# Designing a minibinder against a PemK/MazF family toxin

The surface this binder covers centres on an exposed β-strand of the target, a type II toxin-antitoxin system PemK/MazF family toxin from Chloroflexota. Loops with hydrophobic and positively charged side chains flank the strand, and a short helix lies nearby. All structures and binding effects described here come from prediction, not from laboratory tests.

Target sequence: MSPRPWHPQRGEVVLVRFPFLEIGGWVRVKPRPAVVVSGPVIHEQTADVLIAAISSRPTSRPLPTDYQIPYDTPEARAAGLKKTSWVKASNLATVPRAAVARRLGHLTAGGLRTVDDRLRLALGLG

Starting design, a 93-residue minibinder: MNVAERALNILKARVLEKAKDDEELRKLIEELFSYLIPGYLDDYSLFAKNPEKKEKVMKLAEKIGEEAKKRGLFELYAEEDEDGGVEILIKIN

Structure prediction before any mutation:
Amino acid sequence: MSPRPWHPQRGEVVLVRFPFLEIGGWVRVKPRPAVVVSGPVIHEQTADVLIAAISSRPTSRPLPTDYQIPYDTPEARAAGLKKTSWVKASNLATVPRAAVARRLGHLTAGGLRTVDDRLRLALGLG
Amino acid sequence: MNVAERALNILKARVLEKAKDDEELRKLIEELFSYLIPGYLDDYSLFAKNPEKKEKVMKLAEKIGEEAKKRGLFELYAEEDEDGGVEILIKIN
């Protein structure tokens, strides 16, 4: 008997139903897309996933850590994103795996490498 | 009870605590969350396909936000998202 049909993997774009805290102390009550950035050790040894939030709202204060995925590109289609979106590498969260509602898609290998670079920048890792 | 429902009930309890001395405001908050919790569990874009519930939720949020701000209790706003649904934003500090 299989325990679950799907496990989150790094680089997958998922829908998260968890009202986590945002910049400025606001809680946004809306399910949100995110990219899974945690590796197997986290998924195998905890009931959590680490995510970087995805937003479809342009910001007046873009960060060099933001990764834009323009609408109607191969990246957006692979990720299951219907609007121009930004992976917010500075907006990291640990959420319970149970809060991951479904997979929307995945980043391309090149997109994930870009996100890795933006995470290194956001976290101050050379 | 799933983790998302539990998290929303904790949020509701935090908001209700700020309104502990205002029975009418507490009733409005209870009504708002009676829409939000089921909608959050079922919808990607809250009430985009239910304009009657969308209008009720928007009006509730407006009333709650005005009263909470007037008394300095918390901030609460409703916005339309890019898909025509509702987003509720809450700041308790």

The binder's second strand pairs with the target's backbone at Val27 and Val29, and side chains from both binder strands meet the target's Trp26, Arg28 and Lys30. The binder's first helix covers target Arg17, Phe18, Pro19, Pro96, Ala98 and Ala99. Each variant is built on the best design so far, called the template, and every swap is in the binder.

## 1. Leu41→Val and Ile88→Val

The sequence containing Leu41→Val and Ile88→Val is predicted to bind more tightly than the starting design. Position 41, in the second helix, only grazes target Arg17 with either side chain. Val88, in the second strand, keeps the backbone hydrogen bonding to target Val29 but gives up isoleucine's packing there. Binder Leu8 now reaches Val29, and binder Glu79 forms a salt bridge with target Arg28. Smaller side chains may let the binder settle differently, though neither swap can be credited alone. Both enter the template.

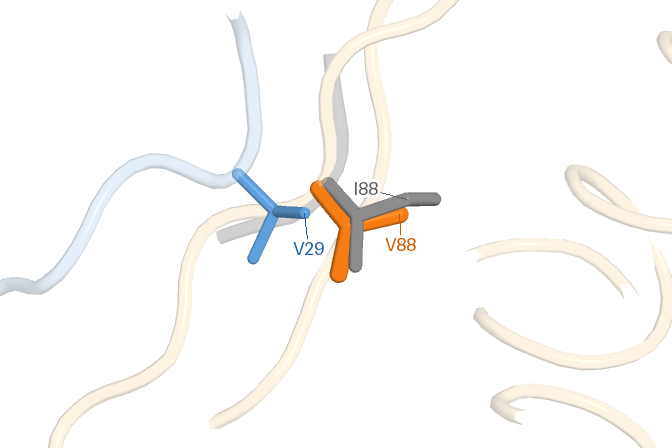
Ile88→Val beside target Val29, with the old side chain in gray, the new one in orange and target residues in blue. Throughout, dashed lines are the polar contacts of just the one model drawn; the description keeps to bonds found in a majority of the models.

## 2. Asp81→Asn and Glu82→Tyr

After Asp81→Asn and Glu82→Tyr, the binder is expected to hold the target far more loosely than the template does. Asp81, in the first strand, forms a salt bridge with target Lys30, while Glu82, in the following loop, hydrogen-bonds to target Ser56 and rests against Lys83. The variant cannot be placed reliably, so its contacts are unknown. Removing both negative charges beside these lysines is a plausible cause.

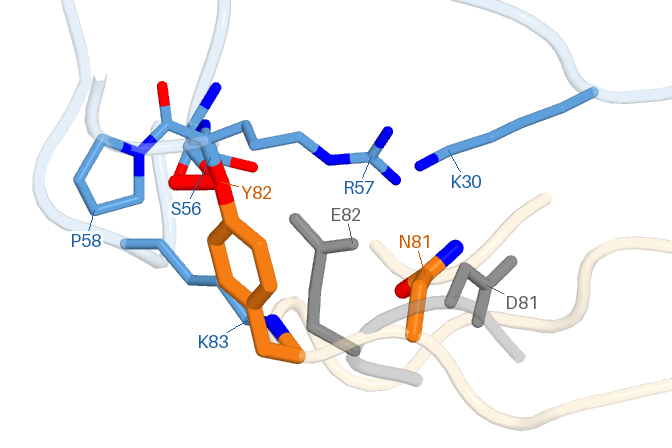
Asp81→Asn and Glu82→Tyr with target Lys30, Ser56, Arg57 and Lys83.

## 3. Ala7→Val and Glu87→Gln

For Ala7→Val with Glu87→Gln, the predicted call is much worse. In the second strand, Glu87 forms salt bridges with target Arg28 and Arg57, whereas neutral glutamine offers Arg28 a hydrogen bond and leaves Arg57. In the first helix, Val7 keeps alanine's contact with target Pro19 but loses Phe18, and binder Val3 slips off target Ala98 and Ala99. Lost charge, a crowded helix or both could be responsible.

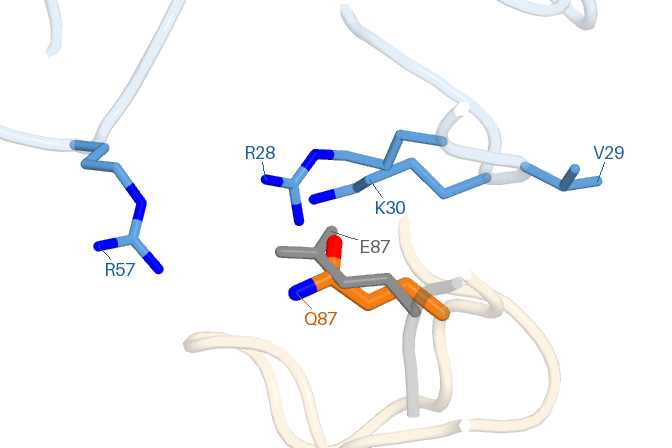
Glu87→Gln with target Arg28, Val29, Lys30 and Arg57.

## 4. Glu75→Ser and Lys91→Glu

Set Glu75→Ser and Lys91→Glu against the template, and predicted binding strongly favors the template. Both strand positions touch target Trp26 before and after. Glu91, however, loses lysine's contact with target Gly25 and its hydrogen bond to the Gly24 backbone, which fits a carboxylate's inability to donate one. Binder Glu79 also loses target Arg28. The serine's share of the effect is unknown.

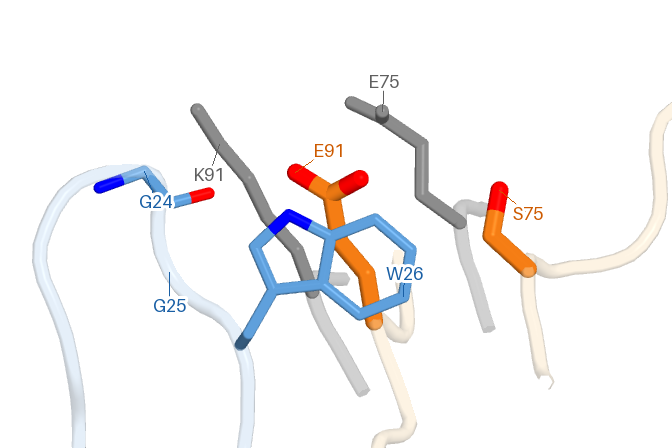
Glu75→Ser and Lys91→Glu with target Gly24, Gly25 and Trp26.

## 5. Asp81→Glu

The sequence containing Asp81→Glu is modelled to bind far more loosely. The longer side chain keeps the salt bridge to target Lys30 and even adds one to Arg57. Its neighbours fare worse: binder Glu82 leaves target Ser56 and Lys83, and binder Glu79 leaves Arg28. The charge is unchanged, so the extra length probably disturbs the arrangement of this acidic stretch.

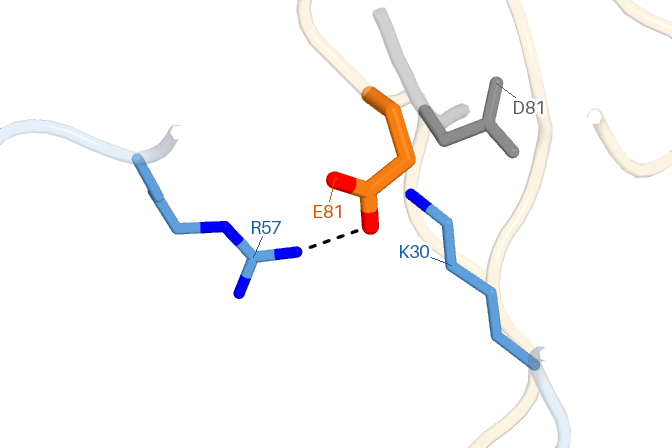
Asp81→Glu with target Lys30 and Arg57.

## 6. Leu89→Tyr and Lys91→His

After Leu89→Tyr and Lys91→His, the binder's predicted hold is much looser than the template's. Tyr89 lies against target Trp26 and Arg28 as leucine does, and His91 retains lysine's contacts with Gly24, Gly25 and Trp26. Farther off, binder Val3, Leu8 and Tyr40 lose target Ala99, Val29 and Phe18, respectively. The rings on the strand might shift the helices, but the local contacts do not explain the drop.

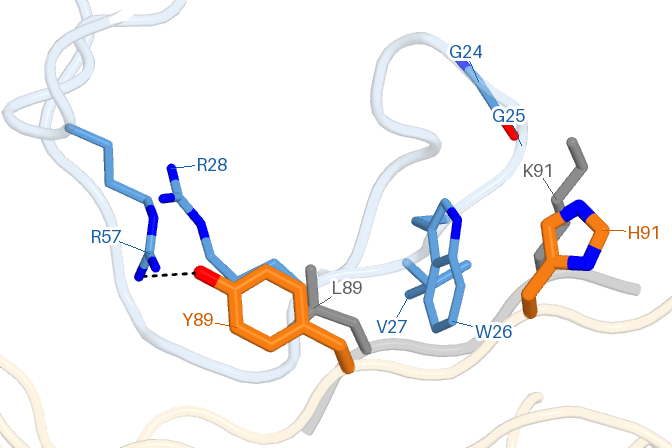
Leu89→Tyr and Lys91→His with target Gly24, Gly25, Trp26 and Arg28.

## 7. Glu82→Ala

The computed verdict on Glu82→Ala is much worse. Alanine still touches target Lys83, but it cannot make glutamate's hydrogen bond to Ser56 and brings no negative charge to this basic patch. This single swap suggests that the loop needs its carboxylate, in keeping with variant 2.

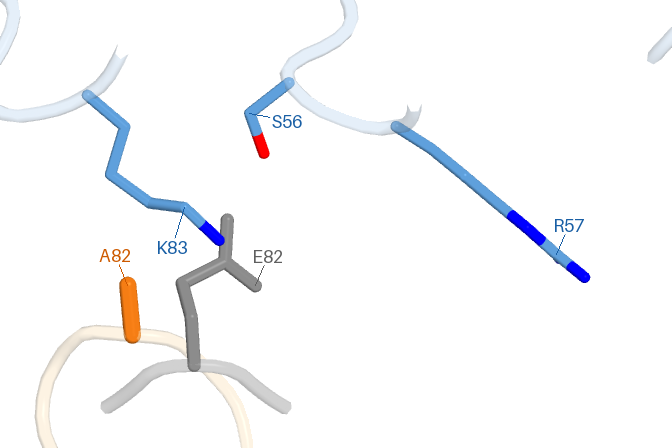
Glu82→Ala with target Ser56, Arg57 and Lys83.

## 8. Ala4→Arg

Between Ala4→Arg and the template, the predicted advantage goes to the template. Both side chains touch target Arg17 from the first helix, but arginine brings bulk and a like charge. Binder Tyr40 loses target Phe18 and Pro19, while binder Asp43 and Tyr44 pick up target Arg102 and Leu104. The binder seems to shift to make room, and the new contacts apparently do not compensate.

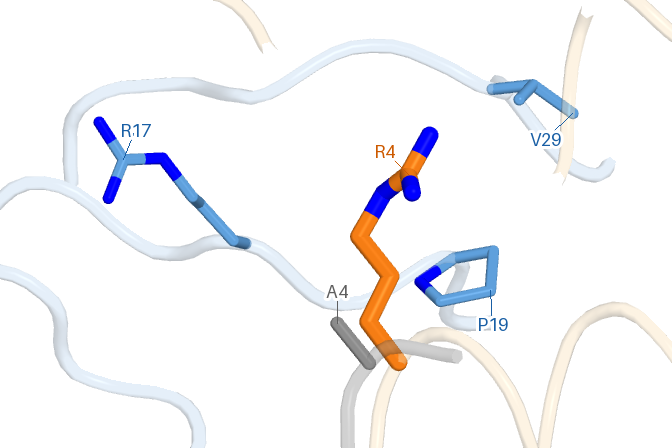
Ala4→Arg with target Arg17, Pro19 and Val29.

## 9. Leu46→Ile

The sequence containing Leu46→Ile is predicted to bind more tightly. Leu46, in the third helix, only brushes target Val29 and Pro31, while isoleucine sits against Pro31. Binder Val41 gains a backbone hydrogen bond to target Arg17, although binder Tyr40 and Lys91 lose target Pro19 and Gly25, respectively. Branching nearer the backbone may suit the proline ring better. Ile46 joins the template.

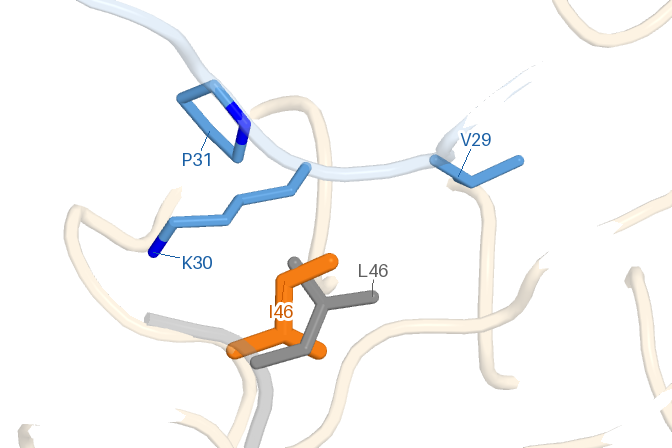
Leu46→Ile with target Val29, Lys30 and Pro31.

## 10. Val88→Glu

After Val88→Glu, the binder is expected to hold on far more loosely than the template does. The backbone pairing with target Val29 survives, and glutamate even adds packing against it. But this places a charge against a hydrophobic side chain, probably at a cost in lost hydration, and glutamate favors strands less than valine does. Binder Leu36 also loses target Val29, and binder Glu79 loses Arg28.

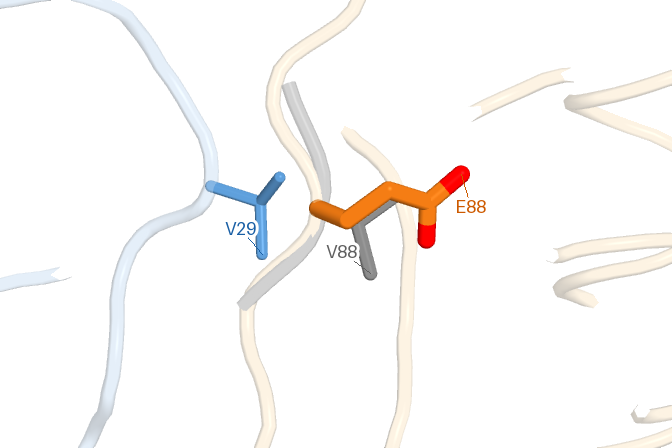
Val88→Glu beside target Val29.

## 11. Leu89→Ala

For Leu89→Ala, the predicted call is worse. Alanine still touches target Trp26 and Arg28, but a methyl group presumably covers much less of the indole ring and the arginine's hydrocarbon stem. Binder Tyr77 gains a hydrogen bond to Arg28, while binder Leu36 and Asp43 lose target Val29 and Arg17, respectively. With variant 6 in mind, a medium aliphatic side chain seems the safest fit.

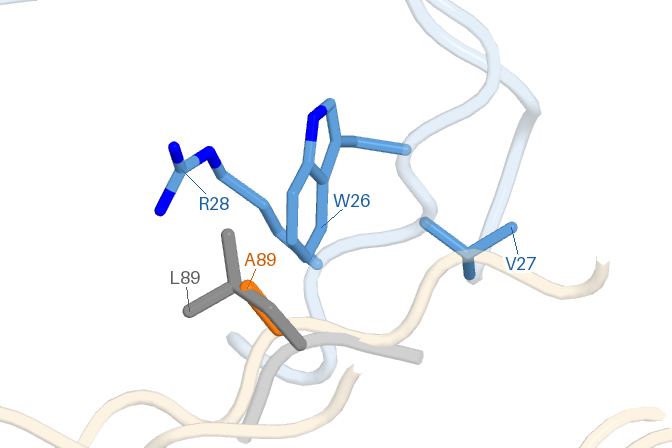
Leu89→Ala with target Trp26, Val27 and Arg28.

## 12. Val41→Glu

With Val41→Glu set against the template, predicted binding favors the template by a wide margin. Either residue hydrogen-bonds to target Arg17 through its backbone, and glutamate forms no salt bridge with it. Binder Asp43 loses its backbone bond to Arg17, and binder Glu79 loses target Arg28. Another negative charge beside the binder's own Asp42 and Asp43 may unsettle this segment.

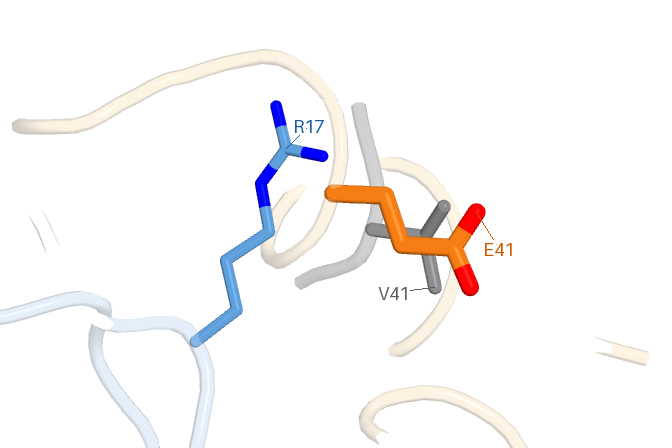
Val41→Glu beside target Arg17.

## 13. Val3→Trp

The sequence containing Val3→Trp is computed to bind far more loosely. Valine nestles among target Phe18, Pro96, Ala98 and Ala99, whereas tryptophan keeps only Pro96 and Ala98. Along the same helix, binder Ala7 loses target Phe18 and binder Leu8 loses Pro19. The indole is probably too large for the niche and props the helix away.

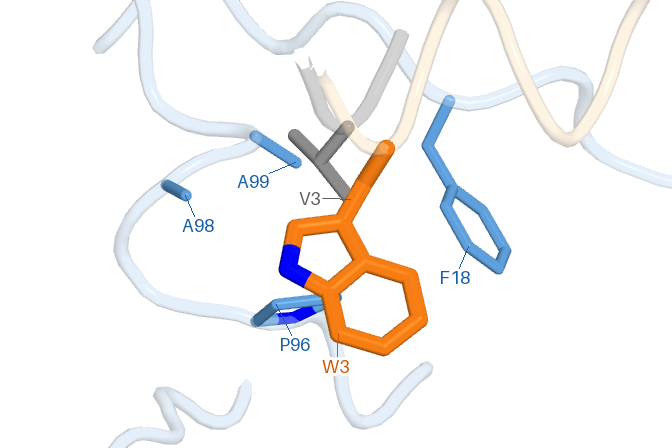
Val3→Trp with target Phe18, Pro96, Ala98 and Ala99.

## 14. Val41→Gln and Tyr44→Met

After Val41→Gln and Tyr44→Met, the binder is predicted to hold on about as tightly as the template does. Gln41 keeps the backbone bond to target Arg17. Met44, in the third helix, retains tyrosine's contact with target Leu15 and adds Pro33. Binder Asp43 gains a salt bridge to target Arg102, while binder Leu36 loses Val29. Glutamine's apparent tolerance suggests that charge was the trouble in variant 12, although methionine could be masking a cost. Neither swap is kept.

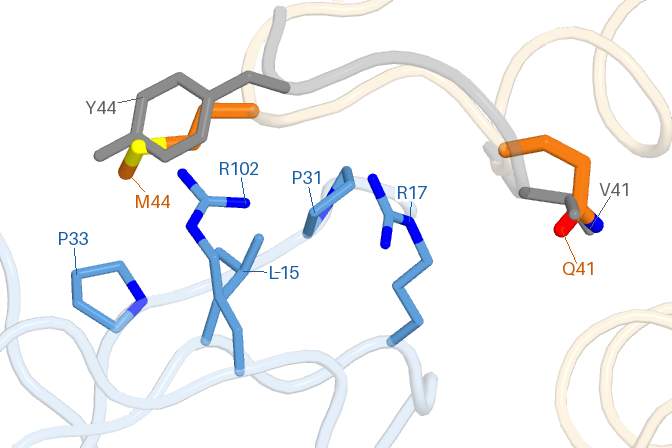
Val41→Gln and Tyr44→Met with target Leu15, Arg17, Pro33 and Arg102.

## 15. Ile10→Ala and Tyr40→Phe

The computed verdict on Ile10→Ala with Tyr40→Phe is better. Position 10, in the first helix, has no lasting target contact in either form. In the second helix, Phe40 gives up tyrosine's hydrogen bond to the target's Phe18 backbone, keeps its contacts with Arg17, Phe18, Val29, Lys30 and Pro31, and adds Pro19. Binder Tyr44 moves from target Leu15 to Lys30 and the Val29 backbone, while binder Ile46 loses Pro31. A plain ring may suit this largely nonpolar pocket, but Ala10 could contribute indirectly. Both swaps enter the template.

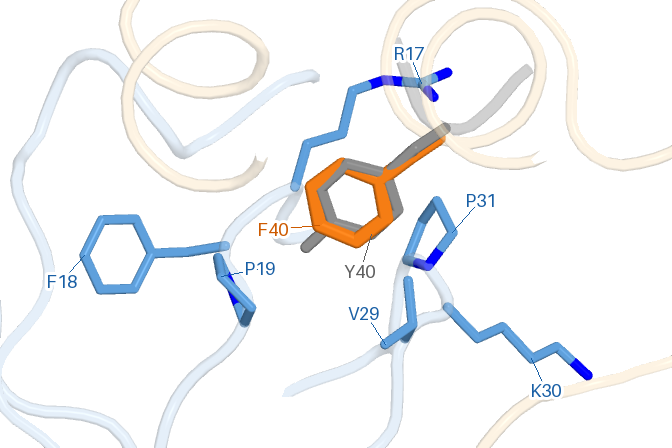
Tyr40→Phe with target Arg17, Phe18, Pro19, Val29, Lys30 and Pro31.

## 16. Ile90→Met

Between Ile90→Met and the template, the predicted advantage lies with the template. Methionine preserves the second strand's backbone pairing with target Val27 but loses isoleucine's packing against Val29, and binder Val3 loses target Phe18. A β-branched side chain probably supports the strand and covers the valine better than a flexible one.

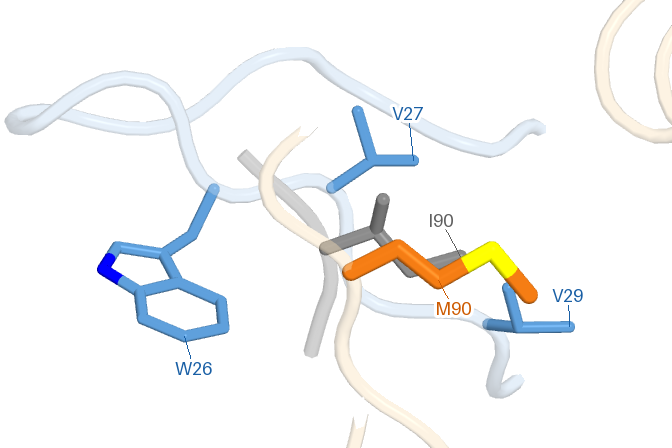
Ile90→Met with target Trp26, Val27 and Val29.

## What this target wants from a binder

The best design overall is variant 15, which carries Ile10→Ala, Tyr40→Phe, Leu41→Val, Leu46→Ile and Ile88→Val. It is predicted to bind far better than the starting design, with a confidently modelled interface.

Final design: MNVAERALNALKARVLEKAKDDEELRKLIEELFSYLIPGFVDDYSIFAKNPEKKEKVMKLAEKIGEEAKKRGLFELYAEEDEDGGVEVLIKIN

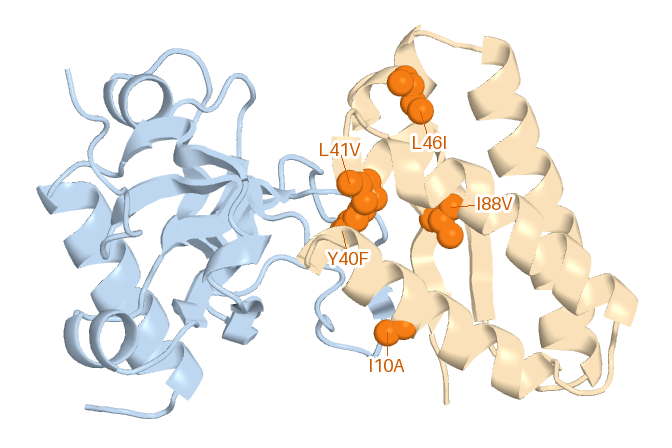
The whole final complex, with the target in pale blue, the binder in pale orange and side chains that differ from the start as orange spheres.

The predictions favor a binder strand paired with target Val27 and Val29, with β-branched hydrophobic residues at 88 and 90. Leu89 covers target Trp26 and Arg28, and Lys91 reaches the target's Gly24 backbone.

On the helices, they favor small side chains at binder positions 3, 4 and probably 7, an aromatic ring at 40 between target Phe18 and Pro31, an uncharged residue at 41 and isoleucine at 46.

Facing the target's Arg28, Lys30, Arg57 and Lys83, they favor an acidic cluster on the binder: Glu79, Asp81, Glu82, Asp83 and Glu87. Placement matters as well as charge, since even lengthening Asp81 is predicted to be costly.

The changes to avoid, on these predictions, are bulk under the first helix, glutamate at 41 or 88, trimming Leu89 and removing acids that face the basic patch.